# Nanobody mutations against an antibiotic biosynthesis monooxygenase

The target was an antibiotic biosynthesis monooxygenase from Alphaproteobacteria.

Target sequence: MFVVTVTFTLKPGTRDTFLPLMVENASTSLREEAGCQQFDVCLGDDPETVFLYEVYDDSAAFSAHLESVHFQSFDTAVADMIATKVVHQYSEVIR

Starting nanobody, numbered sequentially along the chain: QVQLQESGGGLVQAGGSLRLSCAASGSDLIFERMGWYRQAPGKQRELVAHSKKDGIIKYADSVKGRFTISRDNAKNTVYLQMNSLKPEDTAVYYCNALLLPTKNGSIEYWGQGTQVTVSS

The two are predicted to dock like this:
């Protein structure tokens, strides 16, 4: 089990364009990646912050996600909307 | 909080030169990678050049031999010397920086962009 968390801080006024793209990437990842177990798009009180909680079979499954056409298309499409992107990875998960 | 501040953009005639600077504030750590991307109207953002802290440099094919990236780690600043400018170099140029504060974490920062316009 391999957990990835992502926090985006978006440029002002880009959330309405970013969110549909993010949701499509999450939906496609769940549908088409055998190693993607969970992909949550989380919103809080700050309209420019978007949090992702992602679960993969292992680190190789996460590498496959990064190499996928749908991720690369998403990443290119949103690049000008992002001010900051914070990524954390966890290979040890206690349940 | 880390902030990236670009400077040095503007209007220049074809064949001219500009030097972009990007200063990072708010980090005590040396960035793993600093560099420049550009986006022309109606086009996707593309890498121009980046410089890793270990000295490895990468250029886009379209700018090799005309642009030079350099980096001052003590100042957390990256520079792009742009020579022999062409109208197709017209774009918004964005500073980008990657920080690796831990083995399992990364933070990517983007600047607001600076306009470069090359007139014929």
């Amino acid at each position: 089990m391999f957990v990835v968390t992502v926090t985006f801080t978006l440029k002002p006024g880009t959330r309405d364009t970013f969110l549909p793209l993010m949701v499509e990437n999450a939906s496609t990842s769940l549908r088409e990646e055998a190693g993607c177990q969970q992909f949550d798009v989380c919103l809080g009180d700050d309209p420019e912050t978007v949090f992702l909680y992602e679960v993969y079979d292992d680190s190789a499954a996460f590498s496959a996600h990064l190499e996928s056409v749908h991720f690369q298309s998403f990443d290119t499409a949103v690049a000008d909307m992002i001010a900051t992107k914070v990524v954390h990875q966890y290979s040890e998960v206690i349940r | 909080q880390v902030q990236l501040q670009e400077s040095g953009g503007g209007l220049v005639q074809a064949g001219g030169s500009l030097r972009l600077s990007c200063a990072a504030s708010g980090s005590d750590l040396i960035f793993e990678r600093m560099g420049w991307y550009r986006q022309a109207p109606g086009k996707q953002r593309e890498l121009v050049a980046h410089s890793k802290k270990d000295g490895i440099i990468k250029y886009a094919d379209s700018v090799k031999g005309r642009f030079t990236i350099s980096r001052d780690n003590a100042k957390n600043t990256v520079y792009l010397q742009m020579n022999s400018l062409k109208p197709e170099d017209t774009a918004v140029y964005y500073c980008n920086a990657l920080l690796l504060p831990t083995k399992n974490g990364s933070i990517e920062y983007w600047g607001q962009g600076t306009q470069v316009t090359v007139s014929s």

All structures and effects reported here were predicted by computation, and none was measured.

## CDR3 and the target strand

In the first trial, Asn104→Ser left the nanobody a far weaker binder in the prediction. Its Asn104, in CDR3, had made a backbone-to-backbone hydrogen bond with the target's Gln89, plus another from its side chain to the Gln89 backbone. With serine, the model could not place the binder reliably. The shorter side chain may have been unable to reach the same partner.

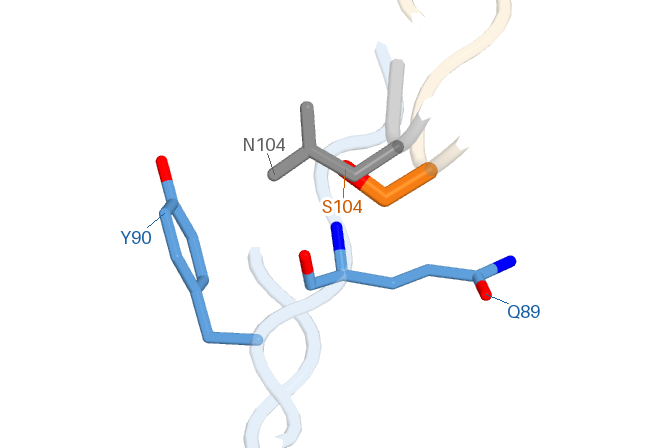
Asn104→Ser laid onto the earlier pose near target Gln89 and Tyr90, with the old side chain in gray, the new one in orange and target residues in blue. Here and below, any dashes link polar atoms that lie close in one sampled model; some don't hold up in repeat predictions, and the text doesn't count them.

In this binder, Glu108→Asp sharply reduced predicted binding. Glu108, also in CDR3, had paired its backbone with that of the target's Lys85, and the variant had no dependable pose. Aspartate keeps the negative charge on a side chain one carbon shorter, so charge alone was apparently not enough.

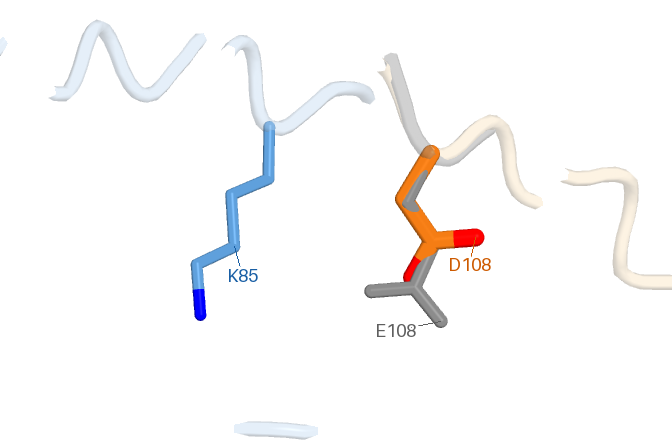
Glu108→Asp laid onto the earlier pose, beside target Lys85.

When Glu108→Lys was introduced into the starting design, modelled binding declined steeply. No convincing complex remained in which to look for the backbone bond to target Lys85. Lysine is long like glutamate but opposite in charge, and repulsion from Lys85 was conceivable, although it could not also account for the aspartate result.

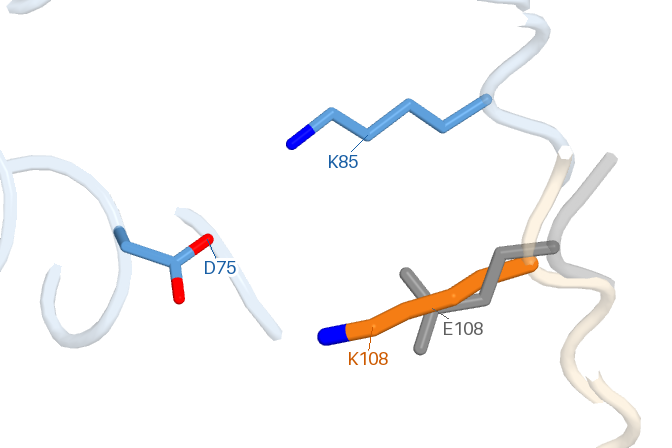
Glu108→Lys laid onto the earlier pose, with target Asp75 and Lys85.

With Glu108→Ser in place, the binder was predicted to hold the target much more loosely. This small, neutral side chain also left the docking uncertain. Serine has the backbone groups that glutamate had used to bond with target Lys85, so that contact did not explain the loss.

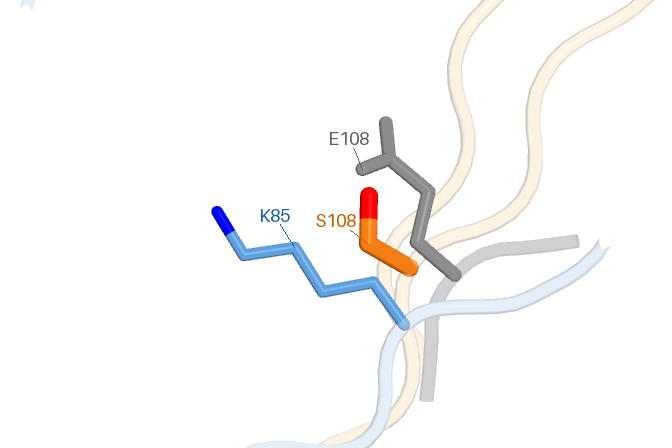
Glu108→Ser beside target Lys85.

Glu108→Gly was expected to weaken binding greatly, and it too gave no trustworthy pose. Glycine removes the side chain and frees the backbone. Across these replacements, one possible reading was that glutamate's length and charge together helped hold CDR3 in a shape suited to pairing with target Lys85, though no steady side-chain contact supported this.

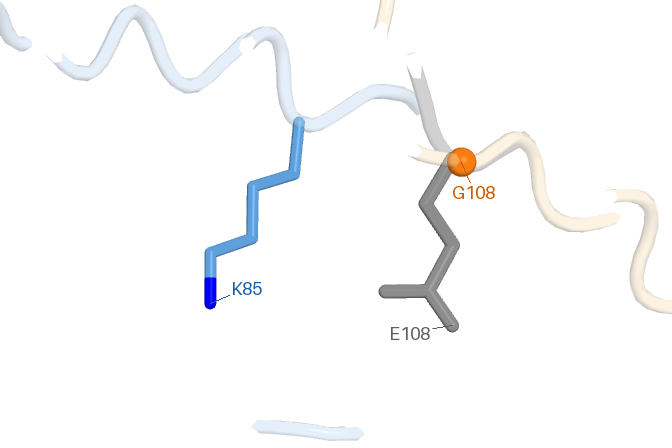
Glu108→Gly laid onto the earlier pose, next to target Lys85.

Ser106→Lys, when placed in the starting design, left predicted binding about where it was. The pose changed, however. The binder's Ser106 had made a backbone hydrogen bond with target Val87, whereas Lys106 paired its backbone with Ala83 and Lys85, further along the same strand. Backbone groups repeat along a strand, which may have let CDR3 find a comparable alignment. The mutation was not carried forward.

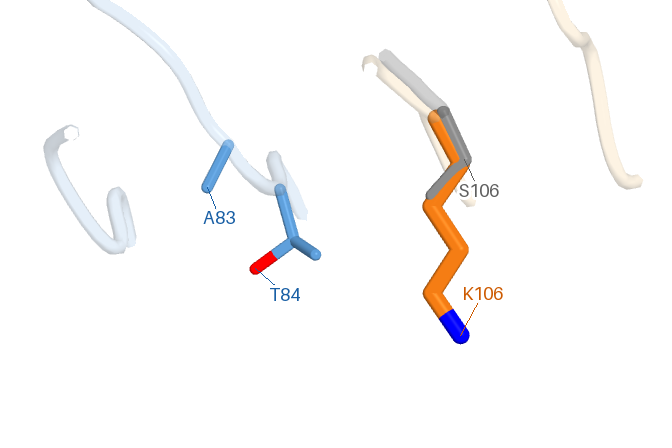
Ser106→Lys with the old binder laid onto the new pose, near target Ala83 and Thr84.

Asn104→Asp made for a much weaker binder in the model, with no reliable placement on the target. Aspartate is nearly the shape of the binder's asparagine, but it is charged and lacks the amide that can donate a hydrogen bond. Together with the serine result, this suggested that both reach and a donor group mattered beside the target's Gln89 backbone.

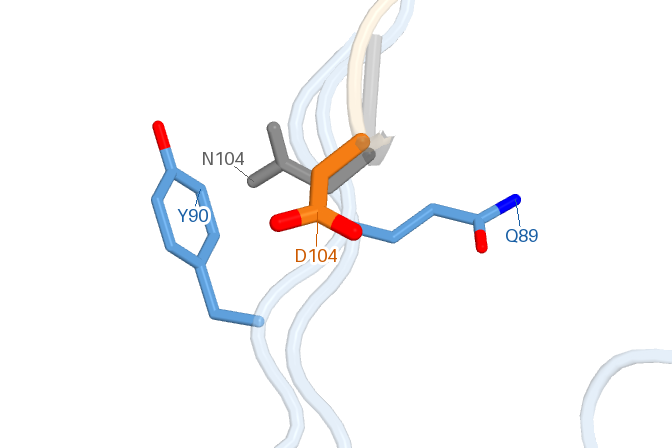
Asn104→Asp near target Gln89 and Tyr90.

In the same binder, Gly105→Pro severely reduced computed binding. Gly105 had only grazed the target's Val87 and His88, but it lay between two CDR3 residues that bonded to the strand. The proline variant did not settle into a credible pose, plausibly because its ring restricted the backbone between them. The starting design remained the best design so far.

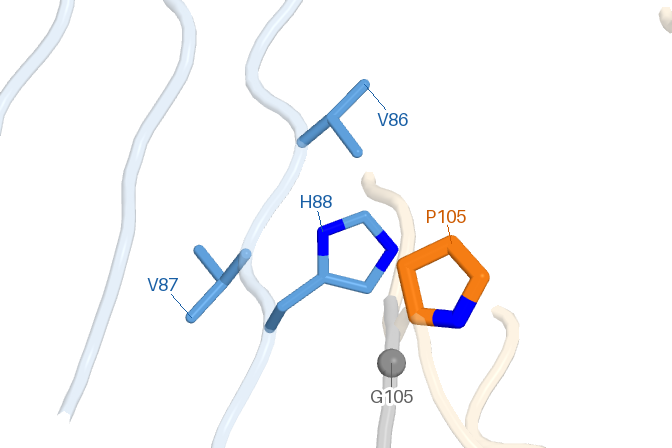
Gly105→Pro alongside target Val86, Val87 and His88.

## CDR3 from its base outward

When Tyr109→Ser was introduced, predicted binding improved. Tyr109, at the base of CDR3, had rested against the target's Thr84, while serine only brushed Ala83 and Thr84. The binder's framework residue Arg45 also stopped packing against target Ala79. These lighter contacts did not explain the gain, though removing the ring may have let the neighboring backbone settle more comfortably. This variant became the best design so far.

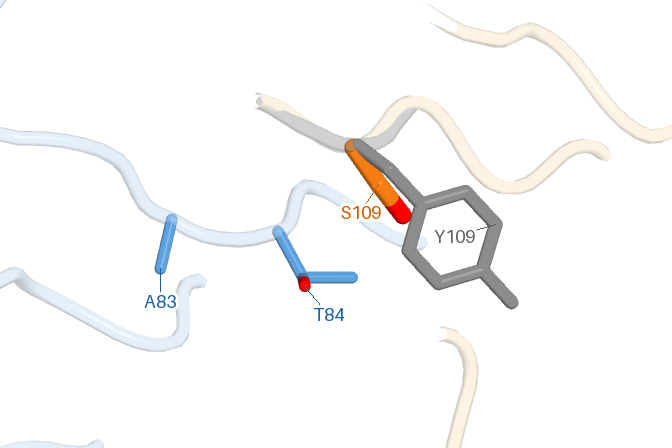
Tyr109→Ser beside target Ala83 and Thr84.

Once Asn104→Ser was made in this new background, the binder was modelled as binding more loosely. This time a pose survived and showed what had changed. Ser104 kept the backbone pairing with target Gln89 but lost asparagine's side-chain hydrogen bond and its packing against that residue. This supported the idea that serine was too short, and Asn104 stayed.

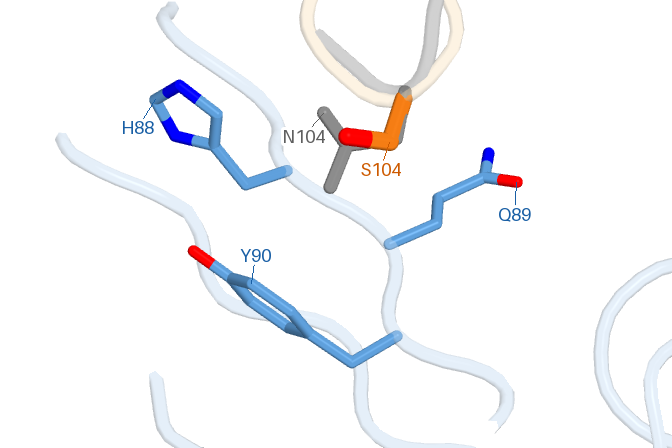
Asn104→Ser with target His88, Gln89 and Tyr90.

Ser109→His was expected to weaken binding drastically. The binder's light touch on target Ala83 and Thr84 gave way to a complex that the model could not define. Histidine restores a ring here, but bulk alone was a poor explanation, since the larger tyrosine had supported a pose.

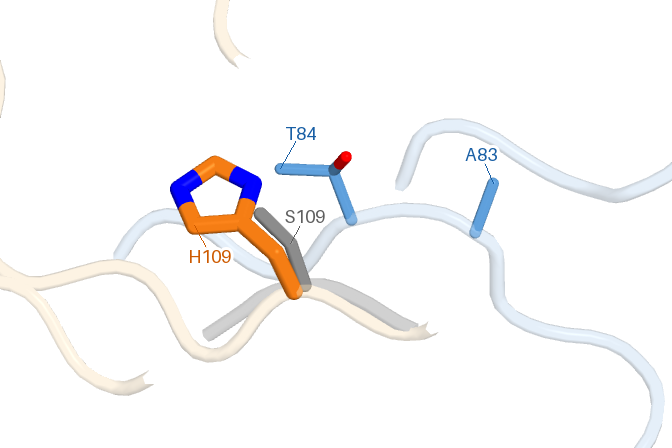
Ser109→His laid onto the earlier pose, by target Ala83 and Thr84.

Ser109→Thr, when placed in the best design so far, shifted predicted binding very unfavorably. Threonine keeps serine's hydroxyl and adds only a methyl group, yet the variant had no dependable pose. Branching close to the backbone might have disturbed the base of CDR3, but serine's faint contacts with target Ala83 and Thr84 gave no clear reason for so large an effect.

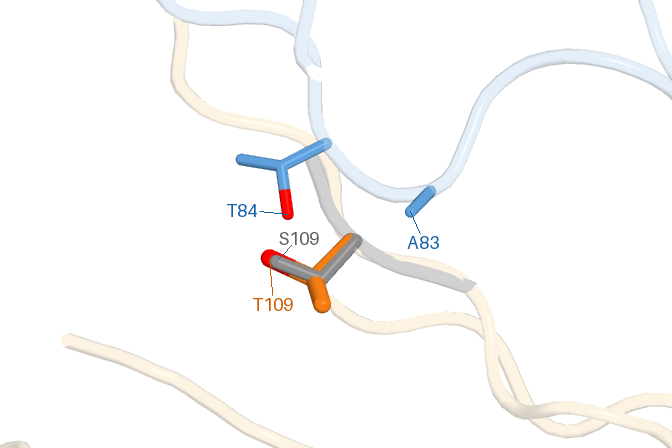
Ser109→Thr laid onto the earlier pose, near target Ala83 and Thr84.

Ile107→Arg left the design a far weaker predicted binder. Ile107, within the paired stretch of CDR3, had packed against the target's Val86, matching one branched hydrophobic side chain with another. With arginine the docking became uncertain. A long, flexible, charged side chain was probably a poor substitute in that compact nonpolar contact.

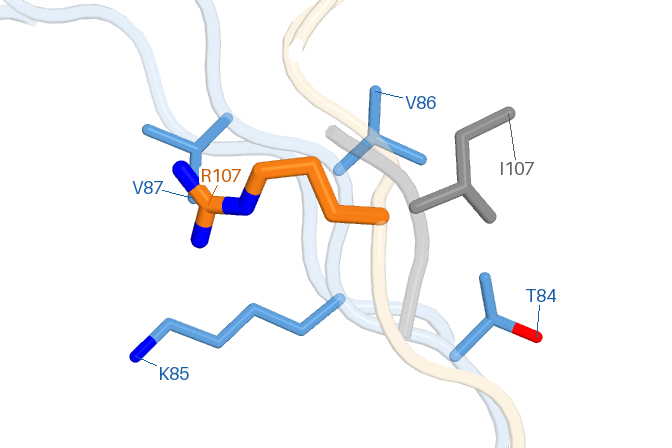
Ile107→Arg laid onto the earlier pose, along target Thr84, Lys85, Val86 and Val87.

In this binder, Ser109→Asn greatly reduced modelled binding. Asparagine is polar and fairly small, but it yielded no convincing pose where serine had sat lightly against target Ala83 and Thr84. Neither size nor polarity sorted the results at this position, since serine and tyrosine were accommodated while histidine, threonine and asparagine were not.

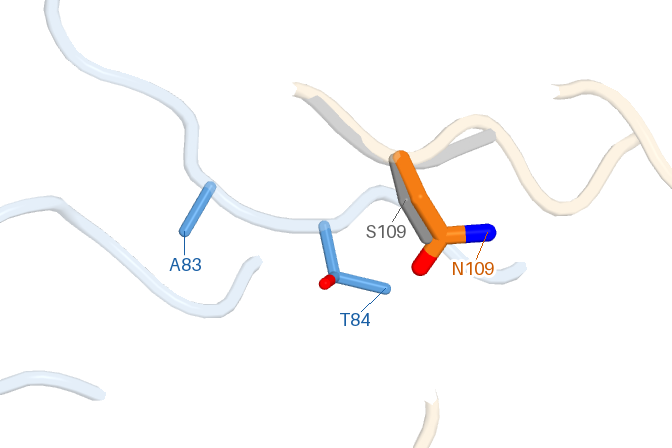
Ser109→Asn laid onto the earlier pose, next to target Ala83 and Thr84.

When Ile107→Met was introduced into the best design so far, computed binding fell steeply. Methionine is hydrophobic and similar in volume to isoleucine, yet no reliable complex formed to preserve the packing on target Val86. Like arginine, it is flexible and unbranched near the backbone. Isoleucine's shape and its preference for an extended backbone therefore seemed to matter beyond hydrophobicity.

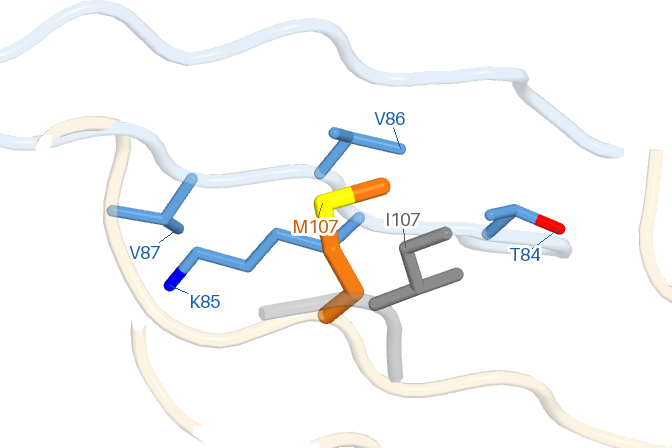
Ile107→Met laid onto the earlier pose, along target Thr84, Lys85, Val86 and Val87.

With Ser106→Asp, the binder was predicted to bind much more loosely. The binder's Ser106 had paired with target Val87 through the backbone, and the variant could not be placed with confidence. Aspartate generally suits strands poorly, which may have disrupted the pairing. Lysine, tried in the starting design, had at least allowed a different alignment.

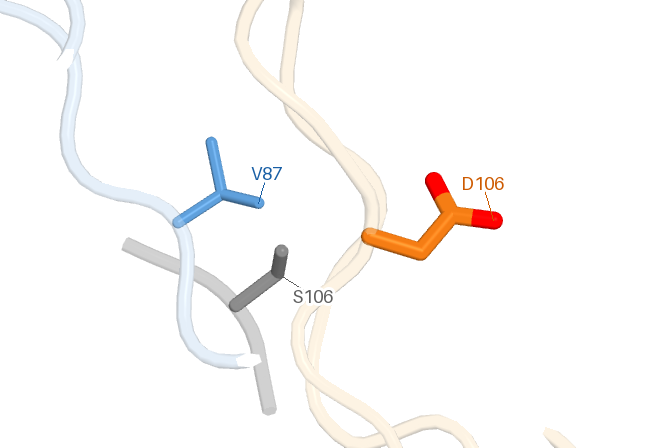
Ser106→Asp laid onto the earlier pose, beside target Val87.

Gly105→Met was expected to improve binding. Where the binder's glycine had barely reached target Val87 and His88, methionine packed against His88. Its flexible nonpolar side chain can lie against a histidine ring without constraining the backbone as proline does. Neighboring Asn104 lost its side-chain hydrogen bond and packing with target Gln89, but the new contact apparently outweighed them. Met105 joined Ser109 in the best design so far.

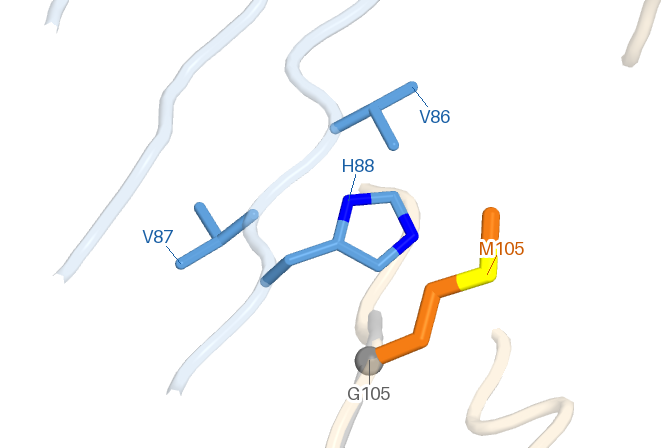
Gly105→Met with target Val86, Val87 and His88.

## CDR2 and the CDR3 contact with target His88

Ile56→Ser, when placed in the best design so far, shifted predicted binding favorably. Position 56 lay in the binder's CDR2, and neither side chain made steady contact with the target. The only contact change was that the framework residue Gln44 no longer packed against target Thr76, which did not explain the gain. The effect was presumably indirect, and Ser56 was carried forward.

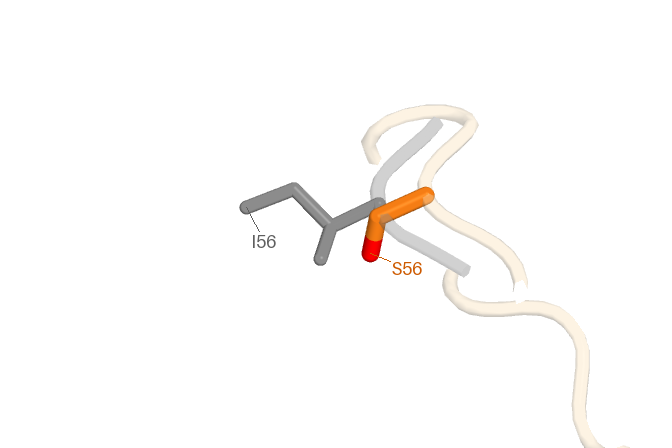
Ile56→Ser, with no target residue close enough to be drawn.

Met105→Gly left the nanobody a weaker binder in the prediction. The reversal removed the packing against target His88 and returned to glycine's glancing contact with Val87 and His88. The binder's Asn104 regained its side-chain hydrogen bond to the target's Gln89 backbone, but this did not compensate. The result supported the inference that covering His88 was worth more than that bond, and Met105 stayed.

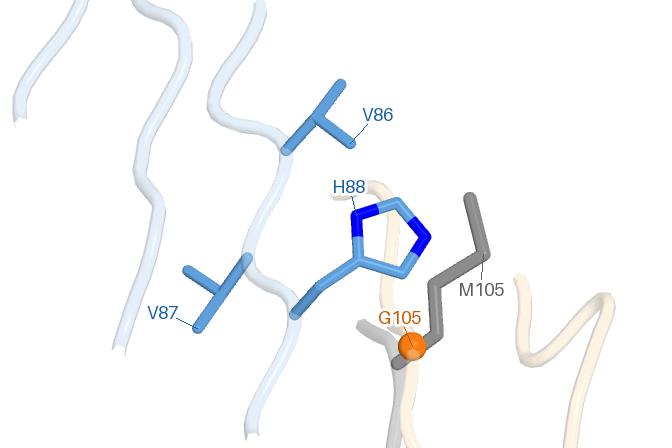
Met105→Gly alongside target Val86, Val87 and His88.

## The resulting interface

The best design overall carried Ile56→Ser + Gly105→Met + Tyr109→Ser. It was predicted to bind far better than the starting nanobody, with a confidently modelled interface.

Final sequence: QVQLQESGGGLVQAGGSLRLSCAASGSDLIFERMGWYRQAPGKQRELVAHSKKDGSIKYADSVKGRFTISRDNAKNTVYLQMNSLKPEDTAVYYCNALLLPTKNMSIESWGQGTQVTVSS

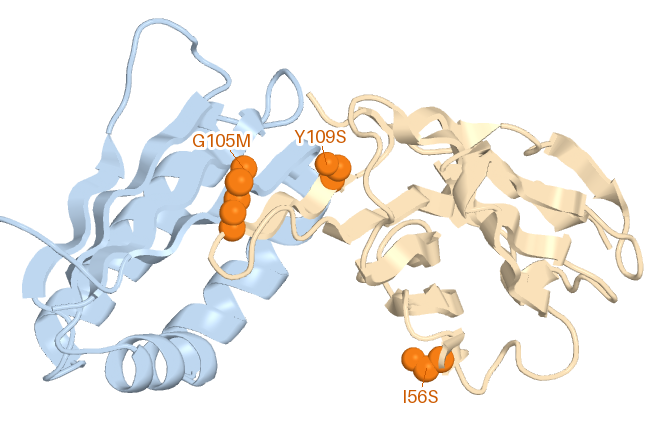
The whole final complex, with the target in pale blue, the binder in pale orange and the side chains that differ from the start as orange spheres.

The predictions favored a binder that ran alongside the target strand from Ile82 to Gln89. The binder's Asn104, Ser106, Glu108 and Trp110 made backbone hydrogen bonds with target Gln89, Val87, Lys85 and Ala83, respectively. Side-chain packing completed the fit, with binder Met105 on His88, Ile107 on Val86 and Trp110 on Ile82. Beside the strand, the binder's Arg45 bonded to the backbone of target Ala79 and packed against Asp80, although it sat near the like charge of Lys11. Neither Arg45 nor Trp110 was varied.

For side chains, the predictions favored a flexible hydrophobic residue at binder position 105 and a branched one at 107, specifically methionine and isoleucine. They favored asparagine at 104, though its replacements were tested only before Met105 was added, and glutamate at 108. Serine at 106 preserved the alignment, which lysine shifted without benefit. Serine was also preferred at 109 and, away from the target, at 56, for reasons the contacts did not reveal.

The predictions argued against proline at 105 or a return to glycine, aspartate at 104 or 106, serine at 104, arginine or methionine at 107, and every replacement tried at 108. At 109, they disfavored histidine, threonine and asparagine. Along this strand, even conservative mutations could cost the binder its modelled pose, including at positions whose only steady contact was through the backbone.